The binder covered a broad surface on a histidine kinase from Alphaproteobacteria, possibly a single domain of it: a largely hydrophobic sheet, the helices beside it with their mix of leucines and charged residues, and the adjoining loops.

Target sequence: MIFVANASGAITYVSPEWSTFTGQPPSEAAEHGWFRCVHPDDYEPAVTFLRRVRNQQSEYSLRLRLRRADGSYAWVMIGAVPSYGPPDRTFLGYLGSLTEISPSGSEPMTAYGTMAHFIPPPSNATTPPGTPLEAVADYLLMAHGLIEQDGAKEMLPVLRHALTMAGVLLARHSTSSDPSDRFH

The starting design was a three-helix minibinder of 63 residues: MKEELIKIAVEMFKKQGPPDFFVEIFEKRLRRSLKGSGPKESFIKVIYYFYLFTKLYSLFKKR

In silico complex, binder last:
């Protein structure tokens, strides 16, 4: 499902799947009402993390448990991207997604948030990009983010050049007349 | 449902202030990617393309 939050952090939209999942109507989820669906043990870690996110206005990933309509709890992954606009890169809020995840392996899963970079869940086999070029652009953006944090920053101009070329190539594919007949 | 997702993402991207051609490219790539996708995939792709184009536009502005 997707959601929109405004600059104050209040939820202004949730997709209809929210009500199917939680039993909570969208009007009740608005603002901060969705927190009532968070597992009691995950509530304080989530609030603490999201307060830090709001202060930094950064992209983030957050894993926690939500209560379903039947009262059972499910692990979910939230990924959110900040949006900025004119004038002066004013913070506009977040666009986010929420996906149910299954605990895999033997280790217990815990609530966890990170602002290191955006990773849409699941970031591997179940969320492929549409084309190889889109996959390349995604990998380049991930590499760029890692280098900005703690990498060899002298690589950034080269990566930026490659991302610019990927953007041009993506634009060329979008202007093709018939996708069945044209490549590159 | 897919049309609603596209409308939301496109309107949010427009508010960032990119030129119209950039918005057009974003919408076309998003529509193409969502074609044939299930509900779960569609949500993930919407947020992925919004992230991708937000970053690409940020880099485009620096030029």

All structures and outcomes here were computed, not measured. Each candidate made two edits to the baseline, the best design at that point. Edited residues always belong to the binder.

## Candidate 1: Lys15 and Thr54

Lys15 to Trp and Thr54 to Phe enlarged residues that only grazed the target, the lysine at Gly85, Pro86 and Leu92, the threonine at Pro82. The candidate came out far behind in the prediction. It could not be placed reliably, perhaps because one or both rings lacked room.

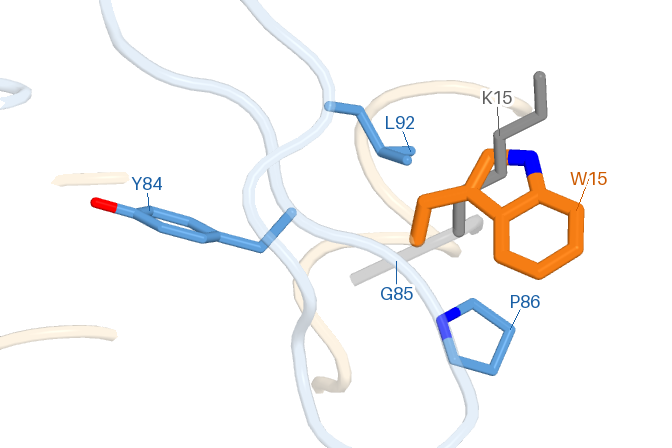
Lys15 to Trp near target Gly85, Pro86 and Leu92, with the old side chain gray, the new orange and target residues blue. In every panel, a dashed line is a polar contact in that particular model; the text follows the consensus of the predictions, so the two can differ.

## Candidate 2: Met12 and Lys55

Met12 to Asp replaced a side chain resting on target Val4 and Leu95, and Lys55 to Thr one that paired with target Glu59 and touched Leu141. The edits were predicted to be very harmful, leaving no dependable pose. Burying a carboxylate against hydrophobic strands was probably costly, as losing the salt bridge may have been.

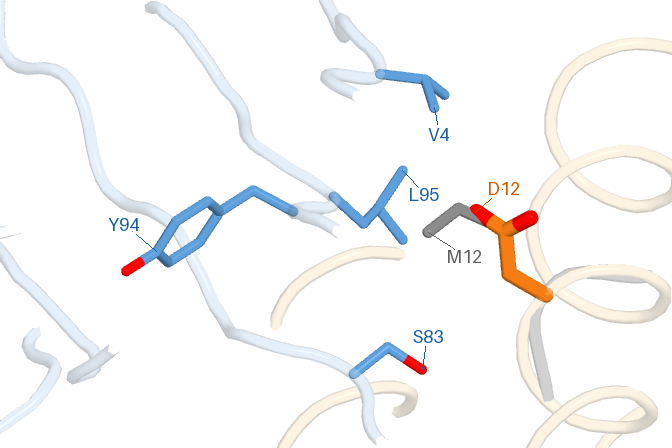
Met12 to Asp, laid onto the earlier pose, beside target Val4 and Leu95.

## Candidate 3: Arg29 and Leu59

Arg29 to Phe came with Leu59 to Ile. The arginine had bridged to target Glu134 and touched Ser174, while the leucine lay against target Arg160 and Leu163. This candidate fell behind in the prediction. Its placement was uncertain, so the missing charge pair is only a possible cause.

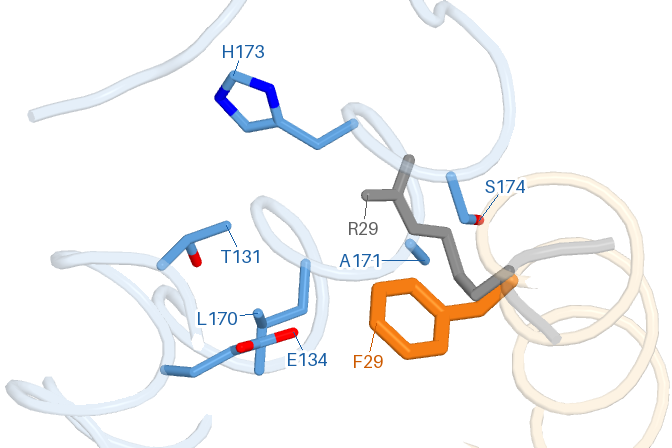
Arg29 to Phe near target Glu134 and Ser174.

## Candidate 4: Ile47 and Tyr51

Ile47 to Val trimmed a third-helix residue sitting on target Leu95, Gly96, Ser97 and Phe118. One turn along, Tyr51 to Lys replaced a ring touching target Val81, Phe118 and Leu141. The pair came out ahead in the prediction and became the baseline.

Val47 kept the same partners. Lys51 still touched target Val81, and added a salt bridge to Glu59 and a hydrogen bond to the Phe118 backbone. Lysine plausibly suited this border, offering a hydrocarbon stem to the valine and a charged tip to the acid.

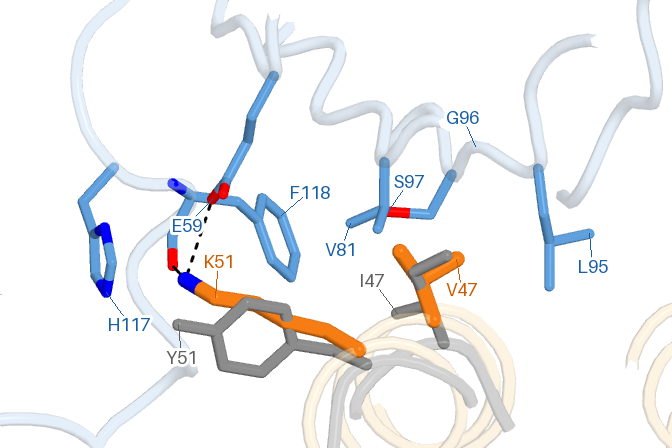
Ile47 to Val and Tyr51 to Lys among target Glu59, Val81, Gly96 and Phe118.

## Candidate 5: Gln16 and Leu52

Gln16 to Lys altered a hydrogen-bond partner of target Ser83, and Leu52 to Phe enlarged a neighbor of target Leu141. The prediction put this candidate far behind. No convincing pose emerged to distinguish a lost hydrogen bond from crowding by the ring.

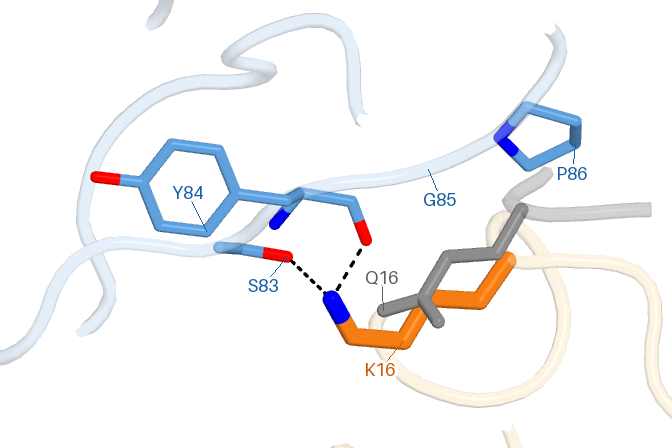
Gln16 to Lys beside target Ser83 and Tyr84.

## Candidate 6: Met12 and Lys62

Met12 to Val shortened the residue on target Val4 and Leu95, while Lys62 to Asn removed a positive charge near target Arg160. Together they were predicted to be helpful, and both were kept.

Val12 held only target Val4, and Asn62 had no steady partner. Binder Leu56 reached target Gly167, though binder Lys51 lost its backbone hydrogen bond. Relief of charge repulsion may have contributed, as may the less flexible valine.

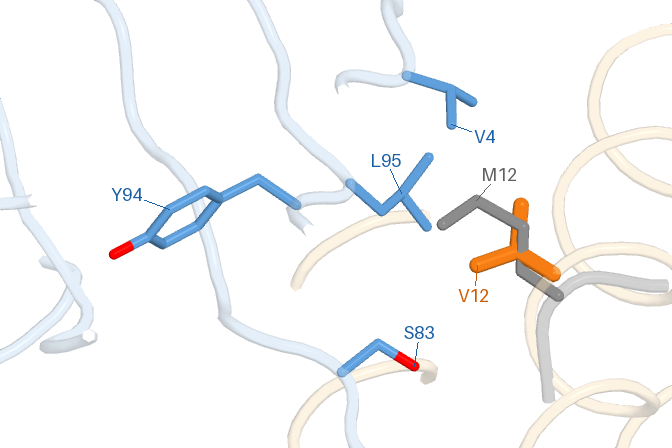
Met12 to Val beside target Val4 and Leu95.

## Candidate 7: Phe50 and Lys55

Phe50 to Leu removed a ring spanning target Val81, Ser83 and Leu95. Lys55 to Ile changed a residue now lying along target Leu141 and His144. The result trailed far behind in the prediction, without a trustworthy pose. Leucine may have covered too little sheet, or the lysine's charge may have been missed.

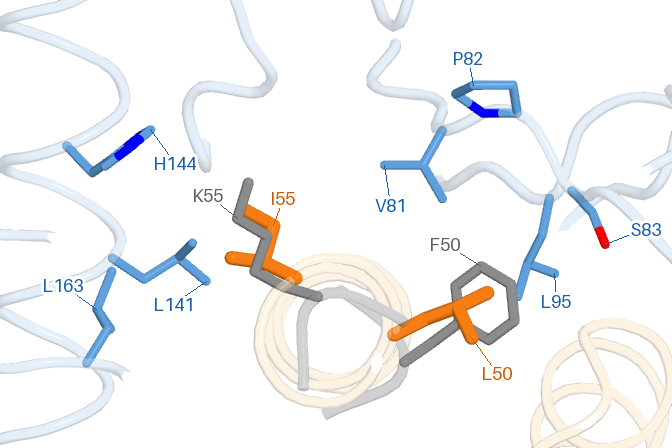
Phe50 to Leu and Lys55 to Ile near target Val81, Leu95, Leu141 and His144.

## Candidate 8: Phe21 and Lys51

Phe21 to Trp enlarged a ring touching target Phe183, and Lys51 to His replaced the partner of target Glu59 and Val81. The combination was predicted to be harmful. Trp21 met target Ala171 instead, while His51 touched target Val81 and Phe118 and hydrogen-bonded to Glu59. Mostly neutral histidine was probably a poor substitute, even though binder Lys55 took over the salt bridge.

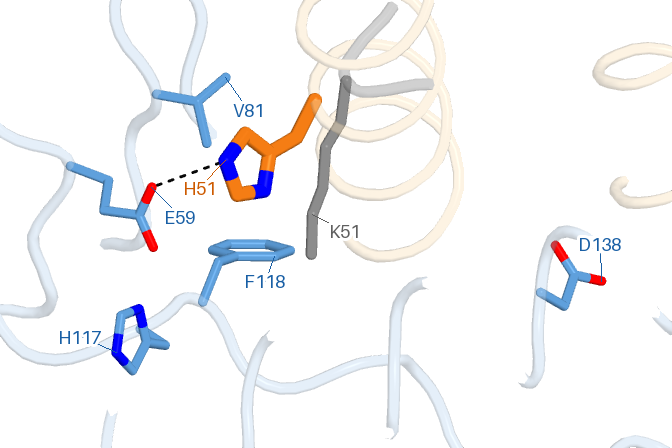
Lys51 to His near target Glu59, Val81 and Phe118.

## Candidate 9: Arg32 and Leu59

Arg32 to Thr changed a residue brushing target His173, and Leu59 to Tyr the one on target Arg160 and Leu163. In the prediction, the pair came out behind. Thr32 skimmed target Pro128, and Tyr59 added a hydrogen bond to target His144. That gain was perhaps outweighed as binder Tyr48 and Leu56 lost target Asp138 and Gly167, respectively.

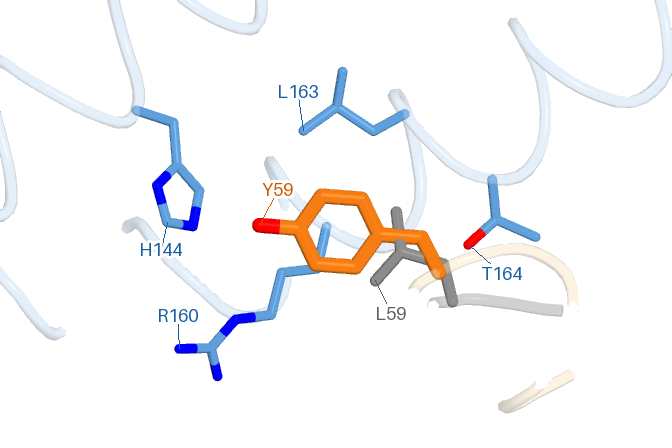
Leu59 to Tyr among target His144, Arg160 and Leu163.

## Candidate 10: Glu41 and Val47

Glu41 to His changed a contact with target Thr127, and Val47 to Tyr put a ring where valine met target Val81, Gly96, Ser97 and Phe118. The predicted harm was large.

His41 hydrogen-bonded to the target backbone at Thr126 and Thr127, and Tyr47 reached target Gly79 and Ala80. However, binder Lys40 lost target Thr99 and Glu100, and binder Phe50 lost target Ser83. The tyrosine may have kept the helix from seating closely.

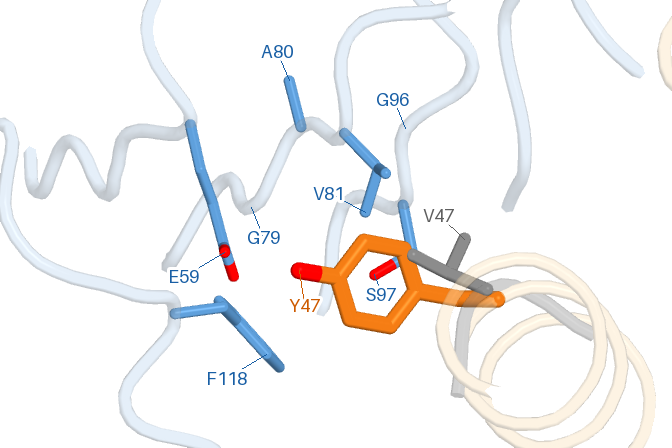
Val47 to Tyr over target Gly79, Ala80, Val81 and Gly96.

## Candidate 11: Phe43 and Lys55

Phe43 to Leu shrank a residue covering target Met1, Ile2, Glu17 and Thr99, and Lys55 to Leu neutralized one beside target Leu141 and His144. This candidate finished behind in the prediction. Leu43 retained only target Met1 and Thr99, while Leu55 touched target His144 and Leu163. Reduced coverage or the lost charge could explain it.

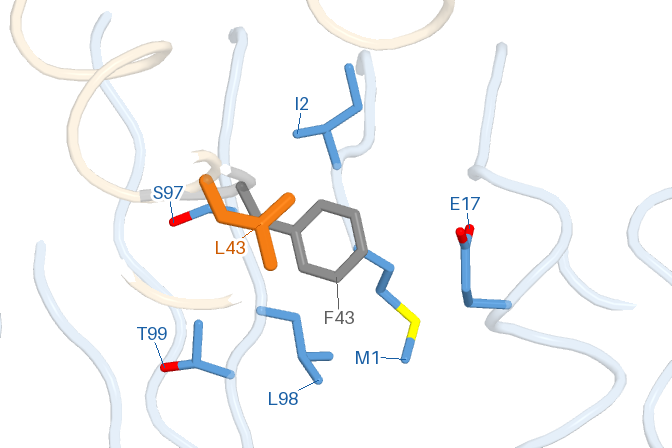
Phe43 to Leu near target Met1, Ile2, Glu17 and Thr99.

## Candidate 12: Phe21 and Phe43

Phe21 to Leu and Phe43 to Met removed the rings on target Phe183 and the target's Met1 patch, respectively. They were predicted to be strongly harmful. Leu21 made no lasting contact, while Met43 kept all its partners except target Thr99. These modest losses hardly explained so large a drop.

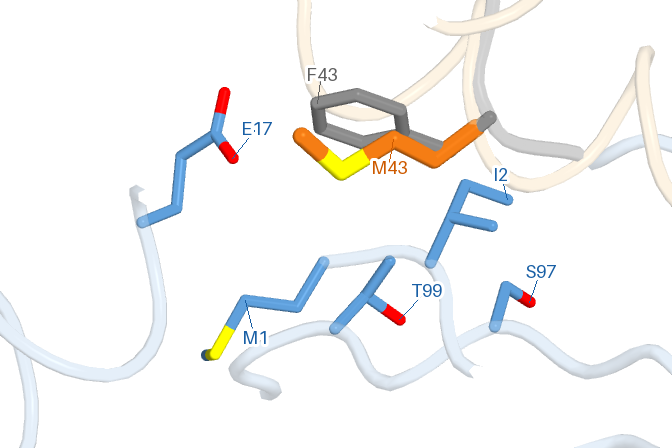
Phe43 to Met near target Met1, Ile2, Glu17 and Thr99.

## Candidate 13: Ser33 and Gly36

Ser33 to His enlarged a second-helix residue just reaching target Glu134, and Gly36 to Lys changed a loop residue with no steady partner. The candidate came out ahead in the prediction, and both edits were carried forward.

His33 lay against target Glu134 and Leu170 and hydrogen-bonded to the latter's backbone, while Lys36 grazed target His173 and Ser174. The pose shifted: binder Arg29 gave up its salt bridge and joined binder Arg32 on target Ala171. Histidine probably filled space that serine could not, although neither edit was tried alone.

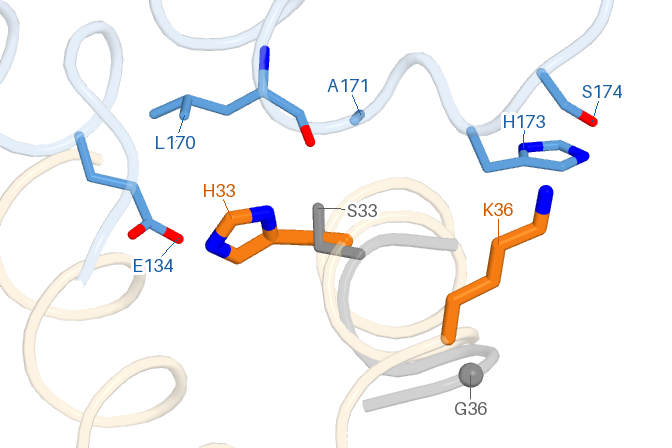
Ser33 to His and Gly36 to Lys near target Glu134, Leu170 and His173, with the old binder laid onto the new pose.

## Candidate 14: Lys40 and Leu52

Lys40 to Arg changed a contact with target Thr126, and Leu52 to Glu one with target Leu141 and Leu163. The prediction placed the pair far behind. In a shifted pose, Arg40 reached target Thr99 and the Glu100 backbone, but Glu52 scarcely met target Leu141. A charge was probably ill suited to that leucine patch.

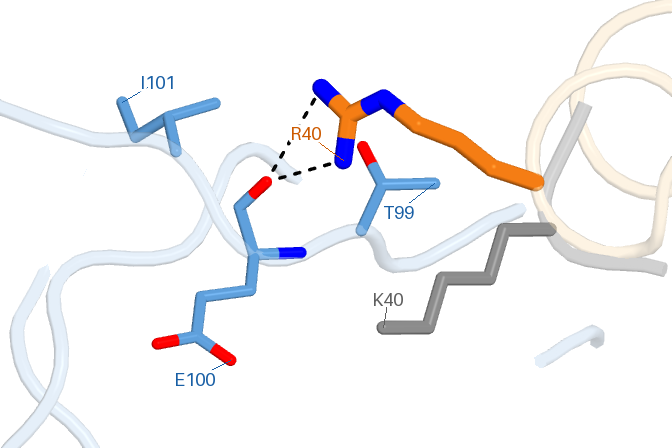
Lys40 to Arg beside target Thr99 and Glu100, with the old binder laid onto the new pose.

## Candidate 15: Val12 and Tyr48

Val12 to Glu altered the contact with target Val4. Tyr48 to Asp removed a ring that touched target Phe118, Pro120 and Asp138 and hydrogen-bonded to the Phe118 backbone. This was predicted to be very harmful. The binder shifted, with Glu12 still on target Val4 and Asp48 keeping only target Pro120. Both acids likely paid for shedding water, and target Asp138 may have repelled the aspartate.

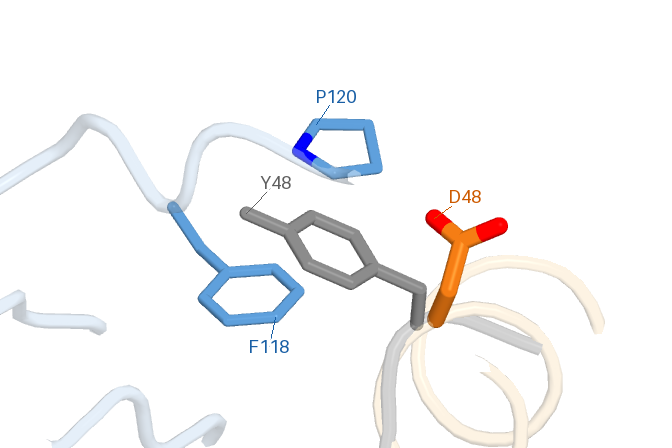
Tyr48 to Asp beside target Phe118 and Pro120, with the old binder laid onto the new pose.

## Candidate 16: Phe43 and Ile44

Phe43 to Met, on target Met1, Ile2 and Glu17, accompanied Ile44 to Val, on target Pro121. The pair was predicted to be harmless but no real gain, so the baseline stood. Both residues kept their partners. This suggests that Phe21 to Leu drove the drop in candidate 12, though the baseline had since changed.

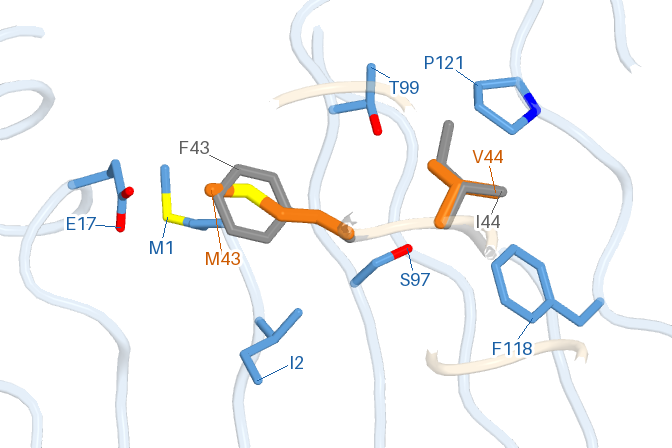
Phe43 to Met and Ile44 to Val near target Met1, Ile2, Glu17 and Pro121.

## The resulting design

Candidate 13 was the best overall, far ahead of the start in the prediction and confidently placed. It carried Met12 to Val, Ser33 to His, Gly36 to Lys, Ile47 to Val, Tyr51 to Lys and Lys62 to Asn.

Final sequence: MKEELIKIAVEVFKKQGPPDFFVEIFEKRLRRHLKKSGPKESFIKVVYYFKLFTKLYSLFKNR

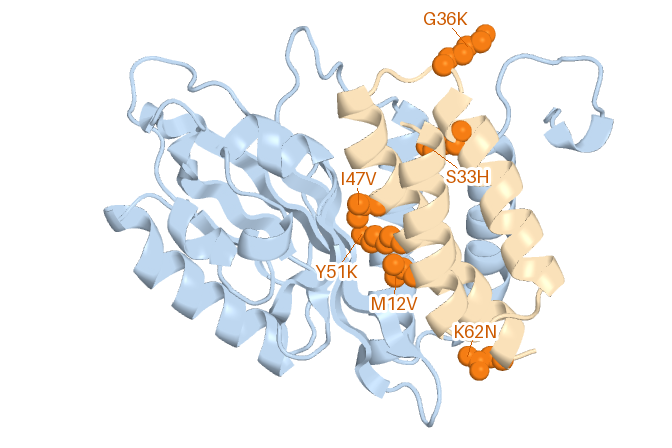
The final complex, with the target pale blue, the binder pale orange and side chains differing from the start as orange spheres.

## What this target wants

Because edits came in pairs, individual preferences remain inferences. The predictions favor a third helix that carries the interface: compact Val47 and aromatic Phe50 on the sheet, Tyr48 against target Phe118 and Pro120, and Leu52 on target Leu141 and Leu163. Binder position 43 appears to accept phenylalanine or methionine.

Around that core, they favor lysines at binder positions 51 and 55, the first ending up paired with target Glu59 and Asp138, the second with target Glu148. They also favor a hydrophobic residue at binder position 12, Gln16 bonding to target Ser83, phenylalanine at position 21, histidine at 33 and a neutral residue at 62.

They disfavor acids at binder positions 12, 48 and 52, a bulky ring at 47, and trading either of those lysines for a neutral residue. New hydrogen bonds at the rim did not rescue candidates that gave up central packing.